Scientist: The target is an arginyl tRNA synthetase N-terminal domain-containing protein from Rhizobium: MSVKSAALAALASAYKLNGLEAAPSVVRSTKPEFGDLQCNDMMPLAKAAGKTARELAASVATAAHHDVFEDVSVAGPGFLNFRLSNETIAQRRQLCWEIPR

The starting antibody Fv, numbered sequentially along each chain, is: VH: EVKLVESGPELKKPGETVKISCKASGFTFTDGLINWVKQAPGKGLKWMGWIDAKTGKPTYADDFKGRFAFSLETSASTAYLQINNLKNEDTATYFCARNEDRGDNLEYWGQGTTLTVSS VL: DIVMTQAPATLSVTPGDRVSLSCRASQSVGRQLYWYQQKSHESPRLLLKYASTRESGIPSRFSGSGSGSDFTLTINSVEPEDVGMYYCQNAFSLPLTFGGGTKLEIK

Structure prediction before any mutation:
């Protein structure tokens, strides 16, 4: 399972728990201090959810759990940041040496 | 040389209005949130809210919904805190604070504006 | 609102001492806990972000630990210039609440 797929799966679960019917999206983080992946969906979803984007982001972050990530944090007006666990980084380095055809 | 410079000390009477400025330099002004923090004499720090420098949208902590208004003058790279109908309890130092971009840490602080409200 | 409780209220120390300042959150903030130093008549200064990451320019004697609701700021060997107030801050959910502070002073 890719890191992106893991983030989307965690977000899909968290969206369901929060009554959100949108497809989740993530992008690669632009700076190391923002983690490895970022979700910017909370700003456009906030109006329908009846919350501020920051409140929605905090609720989603609490529910968006997956072993691949050490941390899911909130920032600014409502960005979600995903940081890979050290275990995941180590496992990915191992798998890079075992390339299937 | 990232810097926030606030306007000078204010001495006011109850019922008056004050407008405190916070001029930013060395930033891309529209990239971030400008926070306001109150510190009453001898007391701790209290977050008042922020204004999004890109959209101009303010967010206020509950205790600061009402007499307090955040605004921007983007052409001057300046944020403003206005306090209407001043009360004695508004006596405090007011800080503006922000970081360089989308983070929540308050990396850069203005020097503080001391407001005294007395009869 | 997340209530941040700091202890002790005042810490009187001798230069060279190793000291620890406690910060507890009423709800989990994950690692979104920041530490600030405020010297007399100055603005606050960011020390640590994400519970343990030193801001650029902060001496290595400052370190942070913890996650969730219990956090510690440690000063390995206190220097006279470290006198001042230390605040923790919730940065997980609005409002961005500060603790009441710990005053560090020299005996």
């Amino acid at each position: 399972m890719s890191v992106k797929s893991a983030a989307l799966a965690a977000l899909a679960s968290a969206y369901k728990l929060n009554g959100l019917e949108a497809a989740p999206s993530v992008v690669r983080s632009t700076k190391p201090e923002f983690g490895d992946l970022q979700c910017n969906d909370m700003m456009p979803l906030a109006k329908a959810a009846g919350k501020t984007a920051r409140e929605l982001a905090a609720s989603v972050a609490t529910a968006a759990h997956h072993d691949v990530f050490e941390d899911v944090s909130v920032a600014g007006p409502g960005f979600l940041n995903f940081r890979l666990s050290n275990e995941t980084i180590a496992q990915r380095r191992q798998l890079c040496w075992e390339i299937p055809r | 040389e990232v810097k926030l410079v606030e306007s000078g000390p204010e001495l006011k009477k109850p019922g008056e209005t004050v407008k405190i400025s916070c001029k930013a330099s060395g930033f891309t002004f529209t990239d971030g949130l400008i926070n306001w923090v109150k510190q009453a004499p001898g007391k701790g720090l209290k977050w008042m809210g922020w204004i999004d420098a890109k959209t101009g949208k303010p967010t206020y902590a509950d205790d600061f919904k009402g007499r307090f208004a955040f605004s921007l003058e983007t052409s001057a790279s300046t944020a403003y805190l206005q306090i209407n109908n001043l009360k004695n309890e508004d006596t405090a130092t007011y800080f503006c604070a922000r970081n360089e971009d989308r983070g929540d840490n308050l990396e850069y602080w203005g020097q503080g504006t001391t407001l005294t409200v007395s009869s | 609102d997340i209530v941040m409780t700091q202890a002790p209220a005042t810490l009187s120390v001798t230069p060279g001492d190793r000291v620890s300042l406690s910060c507890r959150a009423s709800q989990s903030v994950g690692r979104q806990l920041y530490w600030y130093q405020q010297k007399s008549h100055e603005s606050p200064r960011l020390l640590l972000k994400y519970a343990s990451t030193r801001e650029s320019g902060i001496p290595s004697r400052f370190s942070g630990s913890g996650s969730g609701s219990d956090f510690t700021l440690t000063i390995n060997s206190v220097e006279p210039e470290d006198v001042g107030m230390y605040y923790c801050q919730n940065a997980f959910s609005l409002p961005l609440t500060f603790g009441g502070g710990t005053k560090l002073e020299i005996k």

Colleague: All the structures and binding outcomes here are computed, not measured.

Scientist: The first trial is heavy-chain D104->N. The aspartate forms a salt bridge with target R54, rests against A75 and hydrogen-bonds to the G76 backbone. Is it worth changing?

Colleague: Probably not; binding is predicted to fall, so the starting design remains our template. The variant has no reliable pose, but asparagine is similar in shape and neutral, which suggests the charge facing target R54 matters.

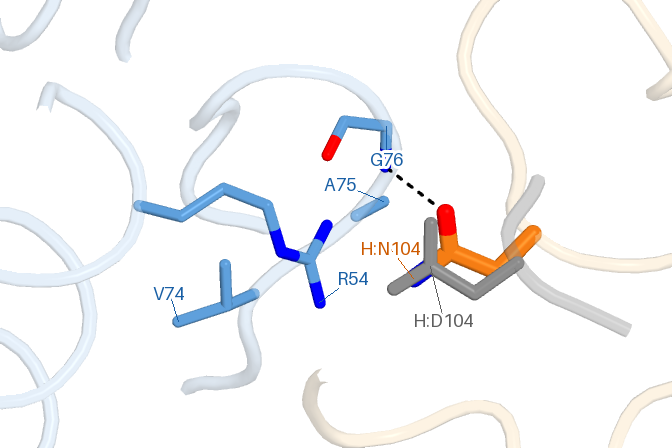
Heavy-chain D104->N, with the old side chain gray, the new one orange, and target R54, V74, A75 and G76 blue. Throughout, dashed lines are the polar contacts of just the one model drawn; some don't hold up in repeat predictions, and the text doesn't count them.

Scientist: Heavy-chain D101 pairs with target K31 and touches F34, but lies near the like-charged E33. Is binding impaired by D101->M?

Colleague: Not at all; predicted binding is greatly enhanced, and this becomes the template. Methionine lies against target P77, while heavy-chain E100 inherits the aspartate's neighbors. The loop seems to gain a hydrophobic contact without giving up the salt bridge.

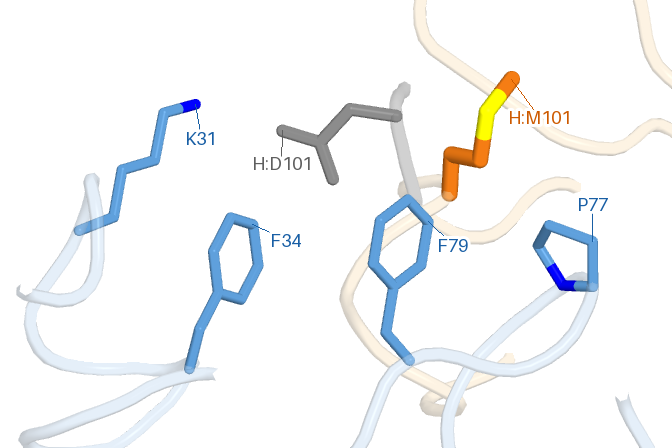
Heavy-chain D101->M with target K31, F34, P77 and F79.

Scientist: Heavy-chain W50 rests on target G76. Does W50->N give better affinity than the template has?

Colleague: No, poorer modelled affinity, so tryptophan stays. Asparagine makes no lasting contact. Heavy-chain M101 picks up target F79, while light-chain R31 leaves target E70. Reaching a glycine, which has no side chain to offer, may take a large ring.

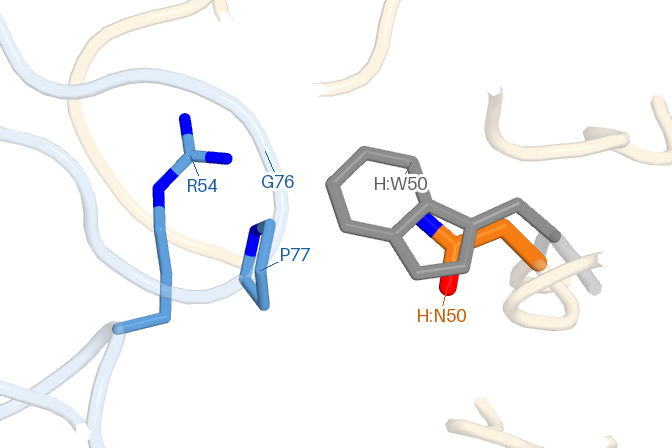
Heavy-chain W50->N with target R54, G76 and P77.

Scientist: I'm thinking about light-chain G30->F, in CDR-L1, where glycine has no stable target contact. Worth it?

Colleague: Probably, yes. A gain in binding is predicted, and it joins the template. The ring meets target T62 and H65, plausibly covering surface that glycine leaves bare. Heavy-chain M101 and R102 also reach target F79 and N40 respectively, while light-chain R31 and Y50 release target E70 and R83.

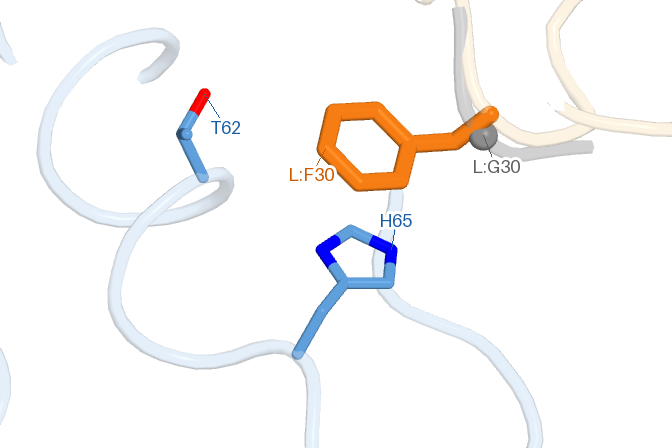
Light-chain G30->F with target T62 and H65.

Scientist: Next is heavy-chain R102->V with light-chain F30->N/R31->H. R102 lies against target F34, Q38 and F79, hydrogen-bonding to Q38, N40 and, through its backbone, N81. F30 covers target T62 and H65, and R31 grazes target D71. Is binding impaired?

Colleague: Yes, it's predicted to be, so the template stands. Valine keeps target F34, F79 and N81 but loses Q38 and N40. Asparagine only brushes target V72, and histidine E70 and D71. Losses on either chain could be responsible.

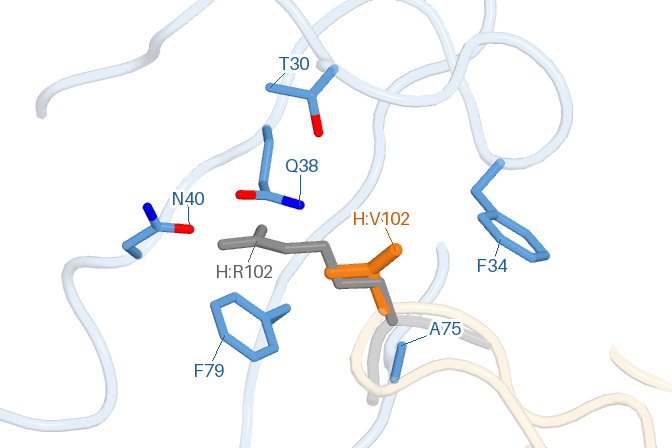
Heavy-chain R102->V with target F34, Q38, N40 and F79.

Scientist: Heavy-chain L33 touches target G76, heavy-chain D104 pairs with target R54, and light-chain F30 covers target T62 and H65. Does heavy-chain L33->T/D104->L with light-chain F30->N improve affinity?

Colleague: No, predicted affinity is far poorer, and none is kept. The complex is too uncertain to read contacts from. Leucine cannot form the salt bridge and asparagine lacks the ring, but I can't apportion the damage among the mutations.

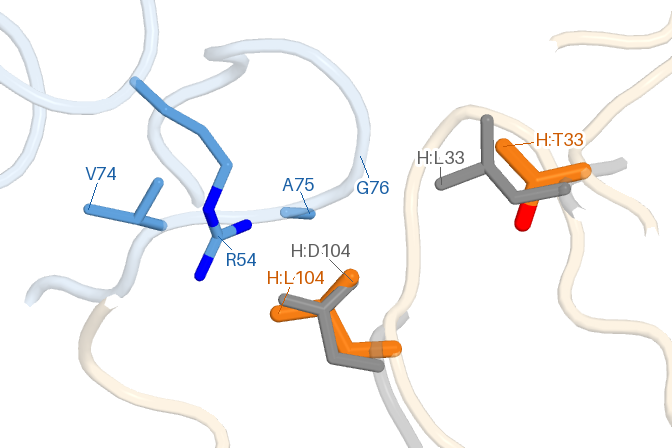
Heavy-chain L33->T/D104->L with target R54, V74, A75 and G76.

Scientist: How about heavy-chain W50->F with light-chain F30->W/R31->K? W50 sits on target G76, F30 on target T62 and H65, and R31 just reaches target D71. Worth making?

Colleague: Probably not; binding is expected to drop, and the template is unchanged. Phenylalanine loses target G76, tryptophan holds only H65, and lysine still grazes D71. Heavy-chain E100 also leaves target F34, and light-chain F92 loses its backbone hydrogen bond to target R54. Ring shape may matter, though no mutation is isolated.

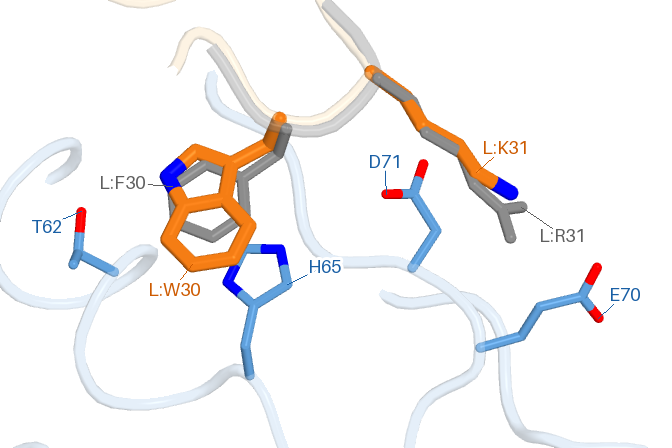
Light-chain F30->W/R31->K with target T62, H65, E70 and D71.

Scientist: Heavy-chain G103, in CDR-H3, skims target F34 and A75. Does G103->N impair binding?

Colleague: No, predicted binding is preserved, though the template keeps glycine. Asparagine skims the same residues, so there seems to be room for it but little to grip.

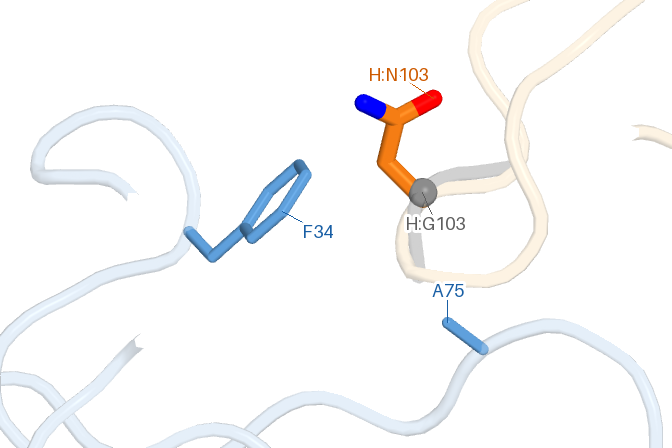
Heavy-chain G103->N with target F34 and A75.

Scientist: Does light-chain F30->E, replacing the ring against target T62 and H65, give better affinity?

Colleague: No, much poorer computed affinity, so phenylalanine stays. No trustworthy pose emerges. My inference is that glutamate sacrifices the ring's packing and brings a charge that is costly to bury.

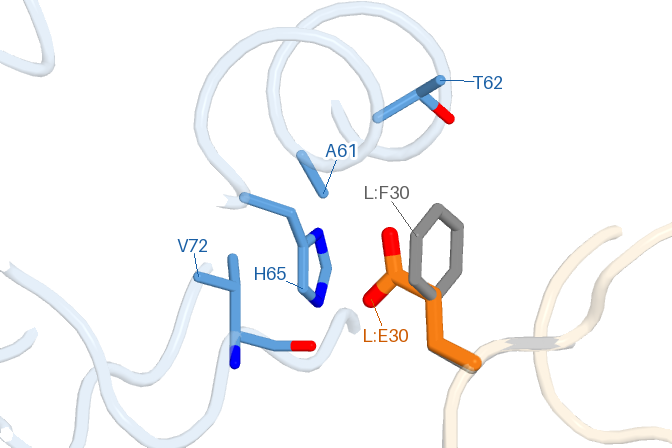
Light-chain F30->E laid onto the template's pose, with target A61, T62, H65 and V72.

Scientist: Light-chain F92, in CDR-L3, nestles against target A58 and V74, and its backbone hydrogen-bonds to R54. Is F92->Y worthwhile?

Colleague: Probably not; binding is predicted to fall steeply, and it isn't kept. Tyrosine retains only the backbone bond. Light-chain F30 loses target T62 and H65, and light-chain Q32 stops packing against target V74. Light-chain Y50 bonds to target D71, and target E33 gains a salt bridge with light-chain K49 but nears the like-charged heavy-chain E107. The hydroxyl may fit poorly, shifting the interface.

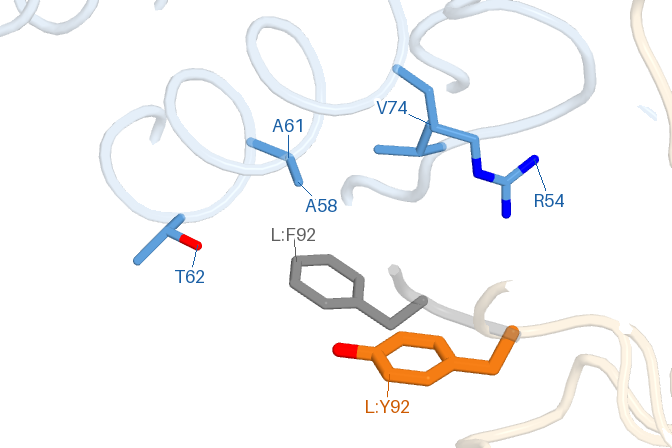
Light-chain F92->Y with target R54, A58, T62 and V74.

Scientist: Now light-chain Y50->M/E55->L/S93->R. Y50 lightly touches target D71 and S73, the binder's E55 has no steady partner, and S93 grazes target R54. Is binding impaired?

Colleague: Not at all; it's enhanced in the prediction, and all three enter the template. Arginine lies against target A58, methionine brushes S73, and leucine makes no steady contact. Light-chain R31 gains a salt bridge with target D71. That bridge or the added packing may help, but no single mutation can take the credit.

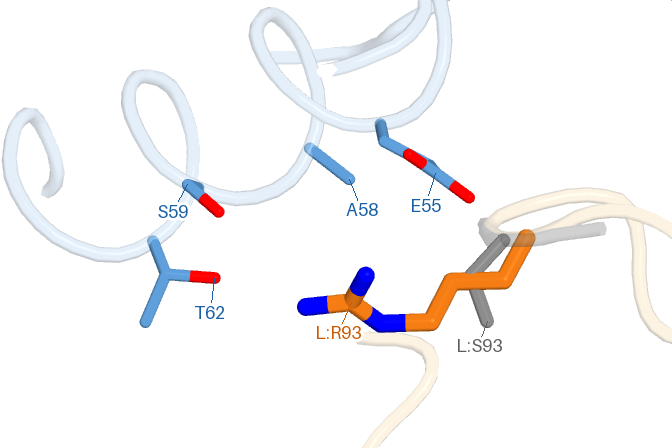
Light-chain S93->R with target E55, A58, S59 and T62.

Scientist: With that arginine resting on target A58, does light-chain R93->I give better affinity?

Colleague: No, about equal predicted affinity, so arginine remains. Isoleucine only grazes target A58, which suggests that neither positive charge nor close packing is essential here.

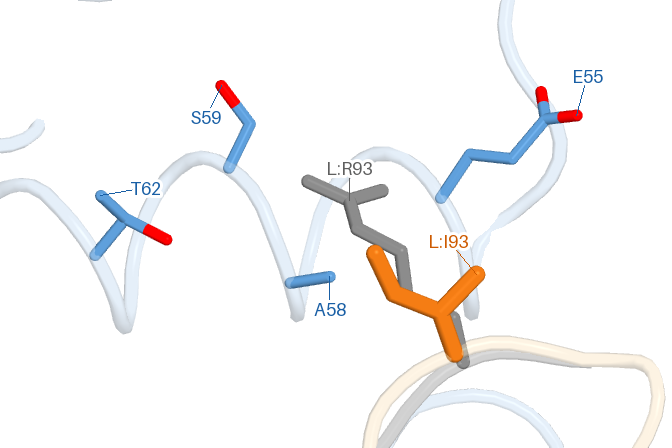
Light-chain R93->I with target E55, A58, S59 and T62.

Scientist: Light-chain F92 still contacts target R54, A58 and V74. Is F92->Y worth making on this template?

Colleague: Probably not; weaker binding is predicted, and phenylalanine stays. Tyrosine keeps target R54 and A58, adding hydrogen bonds to T62 and to the backbones of A58 and T62, but loses V74. Both tyrosine variants lose that hydrophobic contact, and polar bonds apparently don't compensate.

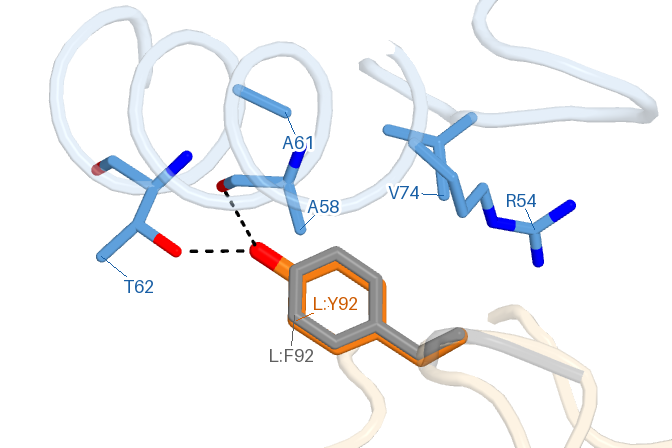
Light-chain F92->Y with target R54, A58, A61, T62 and V74.

Scientist: Consider heavy-chain R102->H/D104->T with light-chain Q32->A. R102 engages target F34, Q38, N40, F79 and N81, and D104 holds target R54, A75 and G76. Q32 lies along target S73 and V74, bonding to the latter's backbone. Is binding impaired?

Colleague: Yes, severely, by the prediction, so the template holds. The variant can't be placed with confidence. Losing the aspartate's charge or the glutamine's hydrogen bond could each contribute.

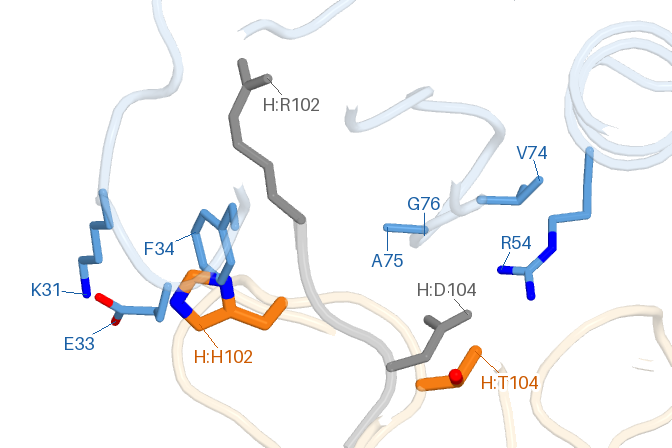
Heavy-chain R102->H/D104->T laid onto the template's pose, with target F34, R54, A75 and G76.

Scientist: Does heavy-chain R102->H alone, at that patch around target F34, Q38 and F79, improve affinity?

Colleague: No, modelled affinity is about equal, and arginine stays. Histidine keeps everything except the hydrogen bond to target N40, which therefore looks dispensable. That points toward the other mutations as the cause of the previous trial's drop.

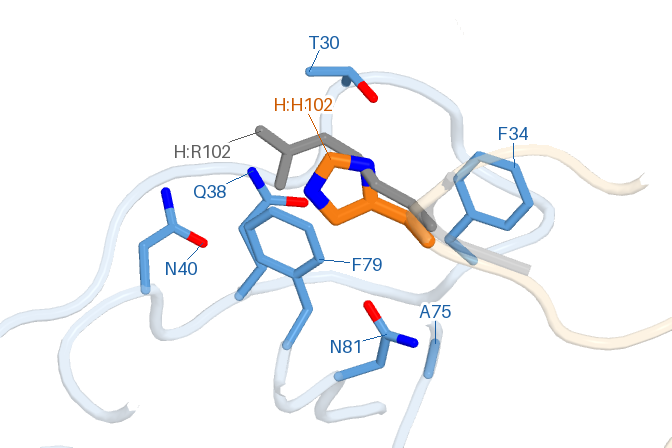
Heavy-chain R102->H with target F34, Q38, N40, F79 and N81.

Scientist: Which design comes out best overall?

Colleague: The one carrying heavy-chain D101->M and light-chain G30->F/Y50->M/E55->L/S93->R. Its interface is confidently modelled, and it is predicted to bind far better than the start: VH: EVKLVESGPELKKPGETVKISCKASGFTFTDGLINWVKQAPGKGLKWMGWIDAKTGKPTYADDFKGRFAFSLETSASTAYLQINNLKNEDTATYFCARNEMRGDNLEYWGQGTTLTVSS VL: DIVMTQAPATLSVTPGDRVSLSCRASQSVFRQLYWYQQKSHESPRLLLKMASTRLSGIPSRFSGSGSGSDFTLTINSVEPEDVGMYYCQNAFRLPLTFGGGTKLEIK

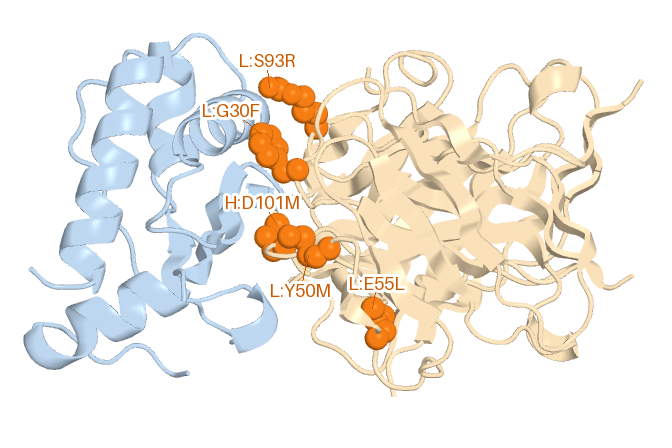
The final complex, with the target pale blue, the binder pale orange and side chains that differ from the start as orange spheres.

Scientist: So what does this target want from a binder?

Colleague: On the heavy chain, the predictions favor aspartate at 104 facing target R54, methionine at 101 against target P77 and F79, and tryptophan at 50 over target G76. Heavy-chain E100 pairs with target K31, and position 102 accepts arginine or histidine against target F34, Q38 and F79.

On the light chain, they favor phenylalanine at 30 against target T62 and H65, and at 92 against target A58 and V74. Light-chain R31 and Q32 add polar contacts with target D71 and V74, though neither is mutated alone. Heavy-chain 103 tolerates asparagine, and light-chain 93 isoleucine.

The predictions argue against neutralizing heavy-chain 104, shrinking heavy-chain 50, putting an acid at light-chain 30, or adding a hydroxyl to the ring at light-chain 92.